Scientist: The target is large ribosomal subunit protein bL9 from an unclassified Candidatus Peregrinibacteria bacterium: MKVIFTQSVPGVARQGEVRNVKPGYFRNFLMPRELAIHATTRLISEWESKRKQMVIDKEQLREQFKEISKRLSEKPVLLEKKVTSKGTLYGGVKTSDVAKAVKEQLNIDLPEESIVISEPIKAVGTHKLLVHLEHKVEAKMQLKVVEKKA

The starting design is an 89-residue minibinder: MSLMDEIRELYEIFYEKLEEFLESFRKNEKKSVPYFREELDEINEEKYEKRQDLFDKGKFSPDELKEIMELSRKLGKKIMEIEEEFDNQ

Backbone model:
């Protein structure tokens, strides 16, 4: 008989899995403990189809974010900033500046909160940044800060 | 009343039955585990039959199935508590 597991049973099934089990095993062990649900053939089929589609959707999204990560790492993103007479930046670099530069140069929409600036960026040069993308994908990008010439 | 509302009510009724069962077991000074286990088996059988009747009546969305699985886990915890009390006799 086919059952849907309500929770993981070690060595038997994970939560949400559909398994064929012997009727005695269901009756004497799984059912009394509410470890599995005996559902109609139709209900099981709908459940399996939805789980399969959810896995496919998550895999497709993860591949999309991996491609974004690759594009972010391929070459430095340029950011023009005004500098003081001492060569330091006016005001530093904000996550909004980085997000705008990425959008303009790569046509990638990054939320500001996904961009990690661990220490203030106050000088021209190349700086390494982390970007926390969705689905546990992280990107390493280089930000090349250059002097804006009037 | 929606079919899912009937499911929620079923789980509430049987959770209360299990609580009353456990209280009755704890109050009984002569704890005959075979007798109480037979009563627990009858409760579980009635629950299964009534739940299958509701499953035969219609469809549940995947989100509704997730809720049913959560309700089942809650009942399972209560049943495990009862089984532990049986083992302590």

How does it sit?

Colleague: Every structure here is modeled, and every verdict on binding is a prediction from the modeled interface, not a measurement. The binder uses its second and third helices and the loop between them. Its Y48 lies against target F26, M31 and H38, while its F55, L65 and M69 cover a hydrophobic patch of target I4, I37, L43 and W47. Binder K47 and R51 form salt bridges with target E34.

Scientist: What do L22R, E45I and Y48F do together?

Colleague: That variant is predicted to bind worse. It has no reliable pose. Isoleucine cannot keep E45's salt bridge to target R27, and phenylalanine lacks the hydroxyl for Y48's hydrogen bond to target H38. Binder L22 makes no steady contact, though arginine there might disturb the fold.

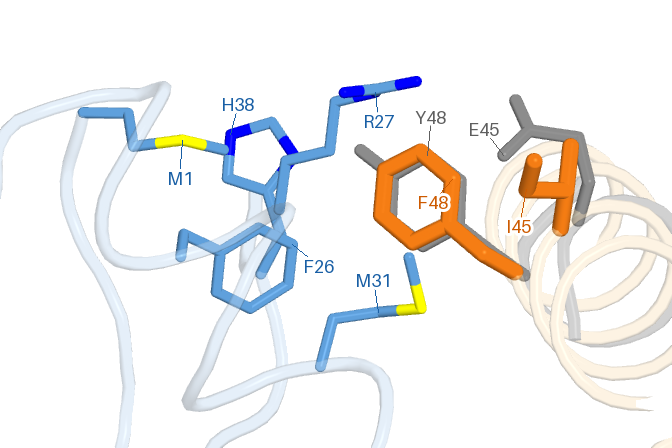
Y48F and E45I near target F26, R27, M31 and H38, with old side chains gray, new ones orange and target residues blue. Each close-up shows one of several predicted models, with close polar atoms joined by dashes; the discussion ignores those that don't recur across predictions.

Scientist: And F36S, N44H and P62V?

Colleague: Predicted binding is worse. Binder H44 hydrogen-bonds to the backbone of target P32, and position 62 moves from target K50 to M54, but binder R73 loses target T6. Position 36 makes no steady contact either way, so serine might act through the fold, though nothing isolates it.

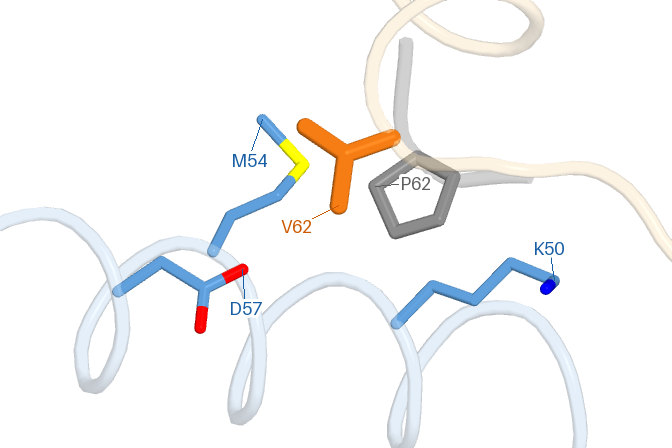
P62V near target K50, M54 and D57.

Scientist: What about Y48M alone?

Colleague: It is predicted to bind far worse. No dependable pose emerges. A flexible methionine probably cannot replace the flat ring against target F26 and M31, and it has no hydroxyl for target H38.

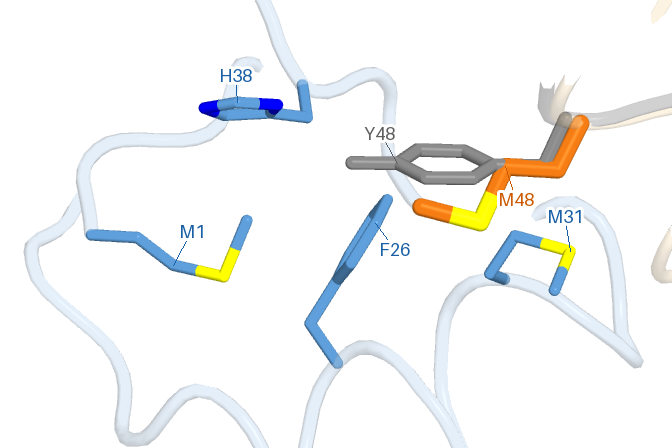
Y48M near target F26, M31 and H38.

Scientist: And Y48W?

Colleague: This one is predicted to bind worse. Tryptophan still meets target F26 and M31 but loses H38, hydrogen bond included. The site seems to suit tyrosine's particular size and shape.

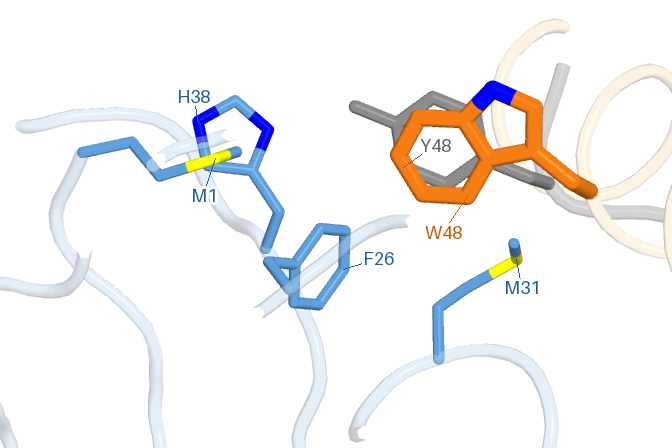
Y48W beside target F26, M31 and H38.

Scientist: How do Y11R, R51L and F60Q fare?

Colleague: Far worse, by prediction, with no trustworthy pose. Originally binder Y11 grazes target E34, R51 pairs with that glutamate, and binder F60 rests on target L43. Removing R51's charge is a plausible cause, but the substitutions come together.

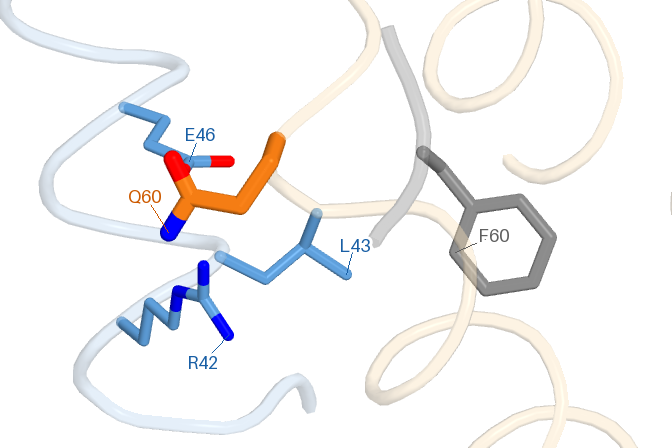
F60Q near target R42, L43 and E46.

Scientist: What does L65R do?

Colleague: The variant is predicted to bind far worse, and cannot be placed reliably. This third-helix leucine nestles against target L43 and W47, where burying a charge is probably costly.

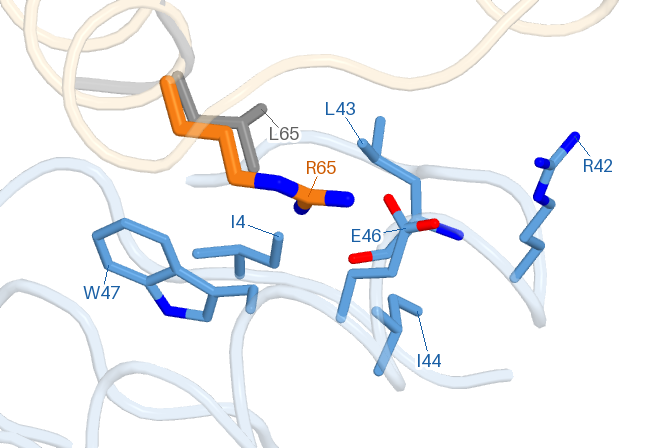
L65R among target I4, L43 and W47.

Scientist: And next door, K66E?

Colleague: It is predicted to bind better and becomes the incumbent. The lysine only brushes target W47, whereas glutamate settles against it. A negative charge may also suit the neighborhood of target K50, although no salt bridge appears in this model.

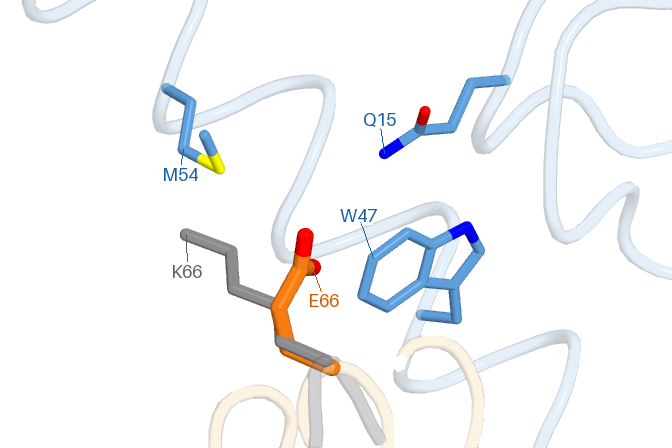
K66E near target Q15, W47 and M54.

Scientist: With E66 carried forward, what about R51D?

Colleague: Predicted binding is far worse, and the pose is uncertain. A long, positive partner for target E34 becomes a short, negative side chain that likely repels it.

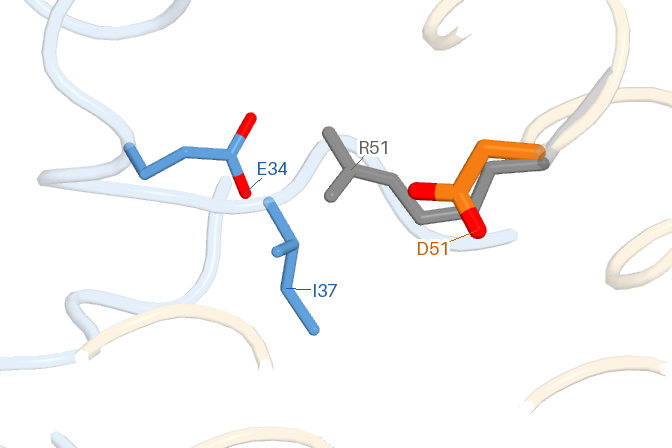
R51D near target E34 and I37.

Scientist: And R51P, K59P and S72D?

Colleague: Together they are predicted to bind far worse. No pose is convincing. In the incumbent, R51 and S72 bond with target E34, and K59 lies against target R42. Proline could break the second helix and aspartate could repel target E34, but their shares are unknown.

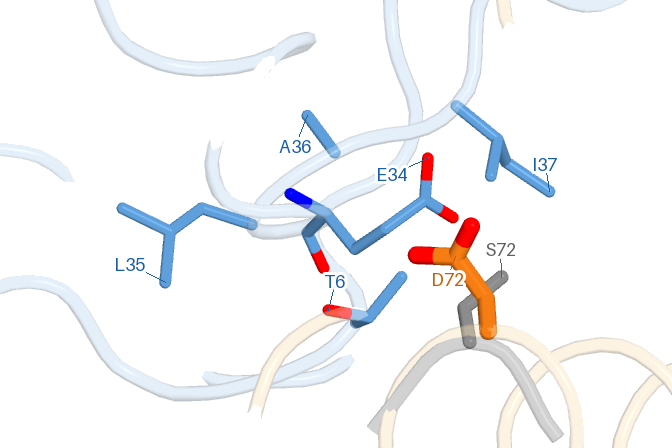
S72D near target T6, E34 and I37.

Scientist: What does P62V do by itself?

Colleague: Predicted binding is about the same. Valine leans on target K50 just as proline does, so the incumbent stays.

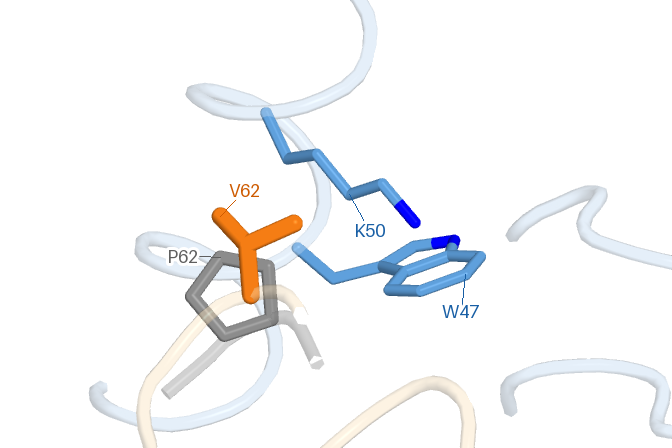
P62V beside target W47 and K50.

Scientist: And F60Q by itself?

Colleague: It is predicted to bind about equally well and is not kept. Glutamine preserves the loop's contact with target L43, so the ring seems dispensable. That points to R51L or Y11R in the earlier variant containing F60Q.

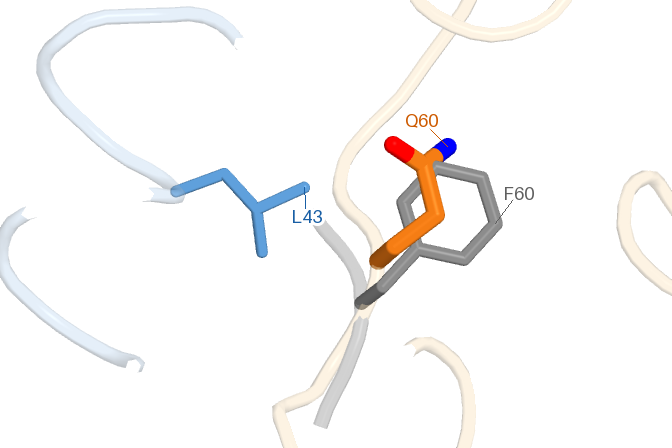
F60Q beside target L43.

Scientist: How about N44V?

Colleague: The prediction is essentially unchanged, and so is the incumbent. Both side chains touch target P32. Binder E66 gains a salt bridge to target K50, while binder Y48 and R51 lose their bonds to target H38 and E34. Gains may offset losses, and those bonds alone may not explain why Y48 and R51 are hard to replace.

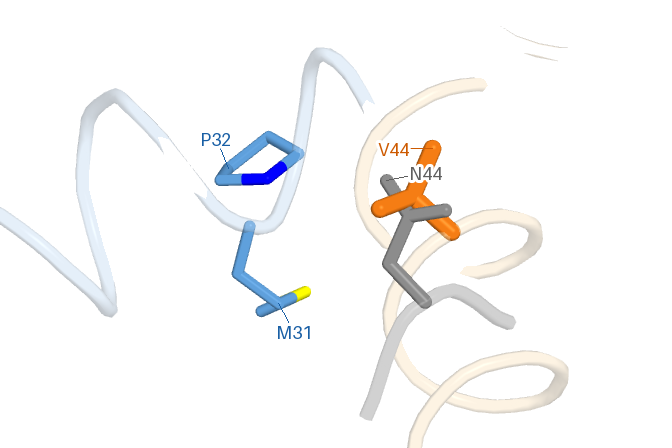
N44V near target M31 and P32.

Scientist: What happens with I7M, E45M and K59Y?

Colleague: This variant is predicted to bind better and takes over as incumbent. In the loop, Y59 keeps the contact with target R42 and adds packing and a hydrogen bond with target E46. It also removes a positive charge beside that arginine, which plausibly helps. Binder M45 trades a salt bridge with target R27 for packing against it, and position 7 still has no steady contact. No single substitution can take the credit.

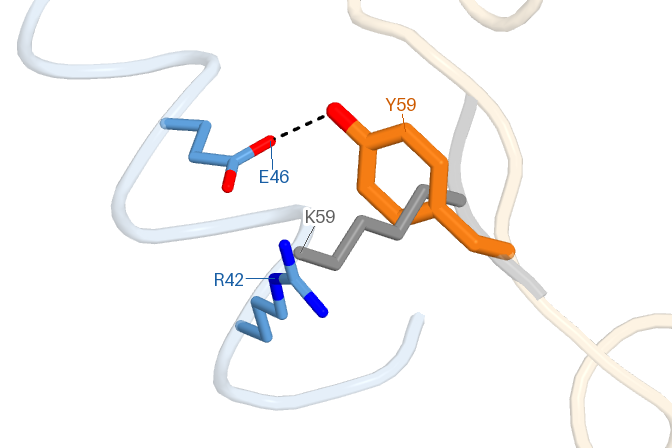
K59Y beside target R42 and E46.

Scientist: From there, what about R51Y, L65F and M69L?

Colleague: They are predicted to bind far worse, leaving no reliable pose. Tyrosine cannot form R51's salt bridge to target E34. Binder L65 and M69 both fit against target I4 and W47, where differently shaped side chains may fit poorly even if hydrophobic.

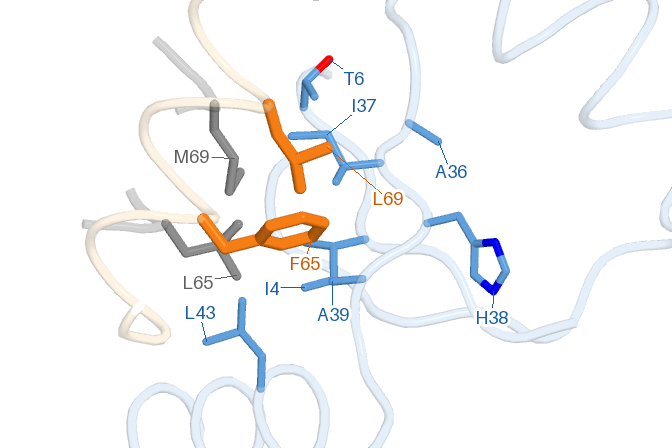
M69L and L65F near target I4, T6, I37 and L43.

Scientist: And L65Y alone?

Colleague: Far worse binding is predicted. Tyrosine reaches target I37 and hydrogen-bonds to the backbone of target H38, but leaves W47. Meanwhile binder Y48 and Q52 lose their own hydrogen bonds to that histidine. The bulkier ring seems to gain its bond by displacing the second helix.

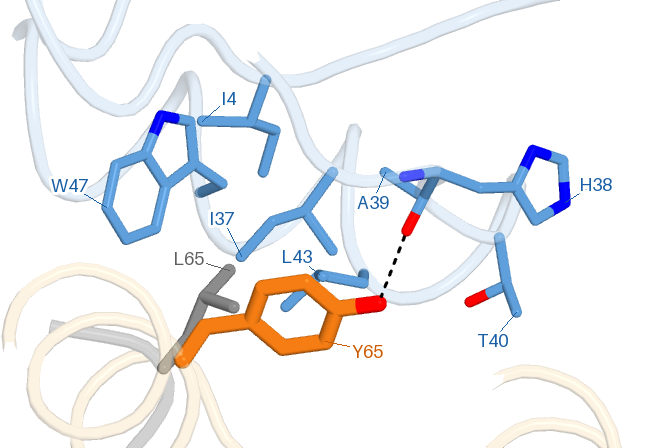
L65Y among target I4, I37, H38, L43 and W47.

Scientist: What of N44H, K47L and P62V?

Colleague: Predicted binding stays level, and none is kept. Binder H44 preserves the hydrogen bond to target P32, and V62 adds contact with target W47. However, L47 gives up the salt bridge to target E34, and binder Y59 loses target E46. These changes may cancel.

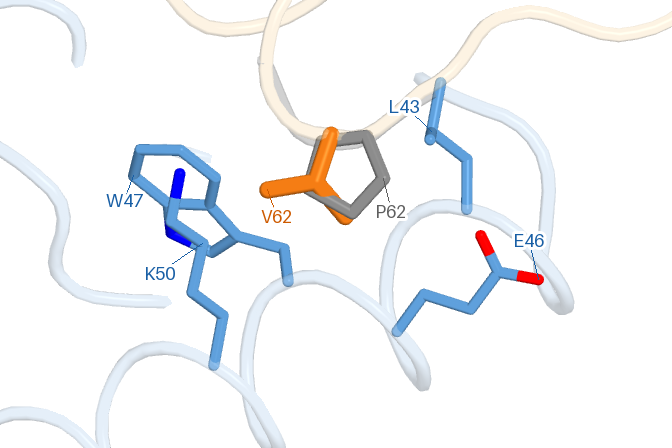
P62V near target L43, E46, W47 and K50.

Scientist: And P62V alone on this incumbent?

Colleague: It is predicted to bind much the same. Valine adds target W47 to the contacts with E46 and K50, with no clear benefit, so proline stays.

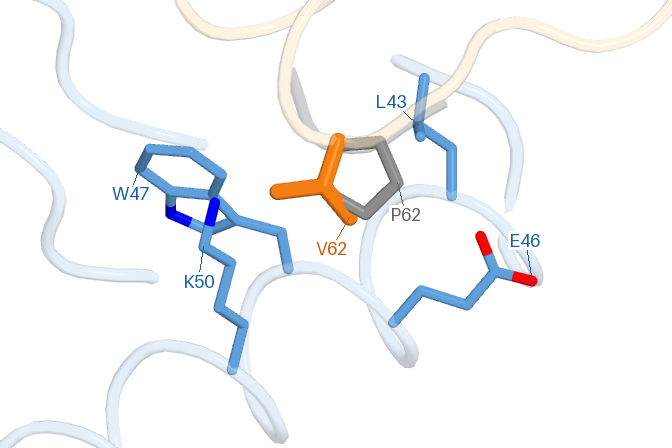
P62V beside target E46, W47 and K50.

Scientist: What about N44H, P62V and L71M?

Colleague: The prediction is a tie, so the incumbent stands. Histidine does asparagine's job at target P32, valine again reaches target W47, and binder position 71 has no lasting contact either way. This also hints that F36S caused the earlier decline with N44H and P62V, though the background differs.

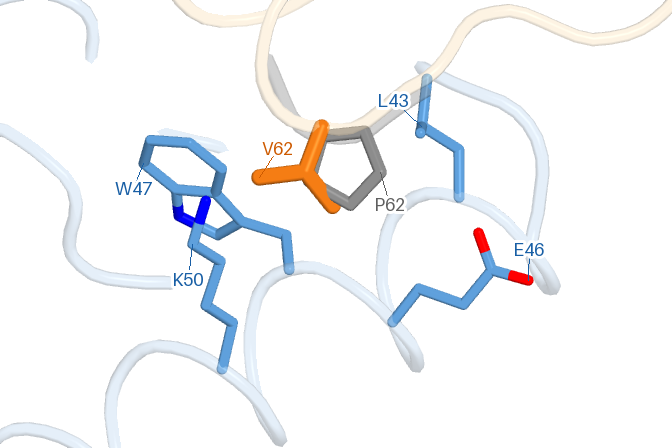
P62V with target L43, E46, W47 and K50.

Scientist: And L18Y?

Colleague: It is predicted to bind far worse. Neither side chain at this first-helix position steadily touches the target, yet binder N44 loses its hold on target P32. The contacts do not explain so large a drop, though a bigger ring might disrupt the binder's core.

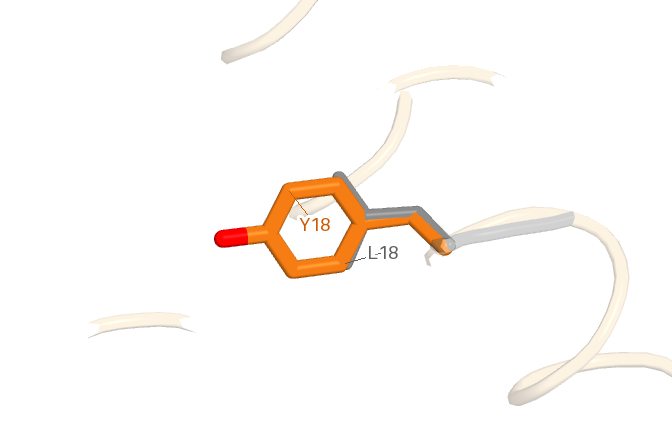
L18Y, with no target residue close enough to be drawn.

Scientist: Which design is best overall?

Colleague: The incumbent carrying I7M, E45M, K59Y and K66E, which has a confidently modeled interface and is predicted to bind far better than the start: MSLMDEMRELYEIFYEKLEEFLESFRKNEKKSVPYFREELDEINMEKYEKRQDLFDKGYFSPDELEEIMELSRKLGKKIMEIEEEFDNQ

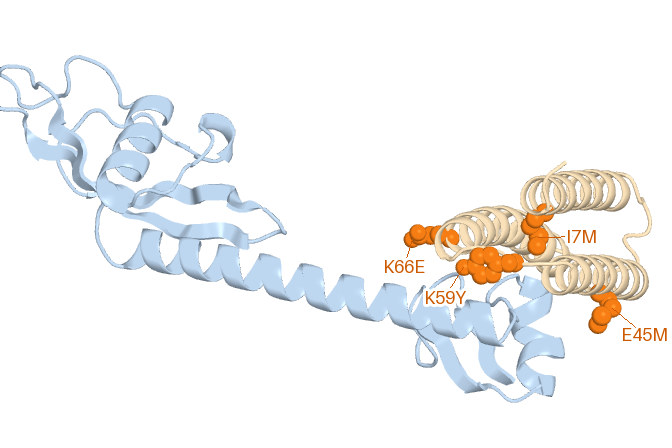
The whole final complex, with the target pale blue, the binder pale orange and the side chains changed by I7M, E45M, K59Y and K66E as orange spheres.

Scientist: So what does this target want from a binder?

Colleague: The predictions favor tyrosine at binder position 48, against target F26, M31 and H38, and arginine at 51, facing target E34. They favor leucine at 65, which covers the target's hydrophobic patch alongside binder F55 and M69. Binder N44, Q52, S72 and R73 add hydrogen bonds to the target's backbone. At the edge, they favor glutamate at 66 by target W47 and K50, and possibly tyrosine at 59 by target R42 and E46, while binder positions 44, 60 and 62 tolerate some change. They argue against charge or aromatic bulk at 65, an acid at 51, replacing the tyrosine at 48, and a bulky ring at 18, even though that position lies away from the interface.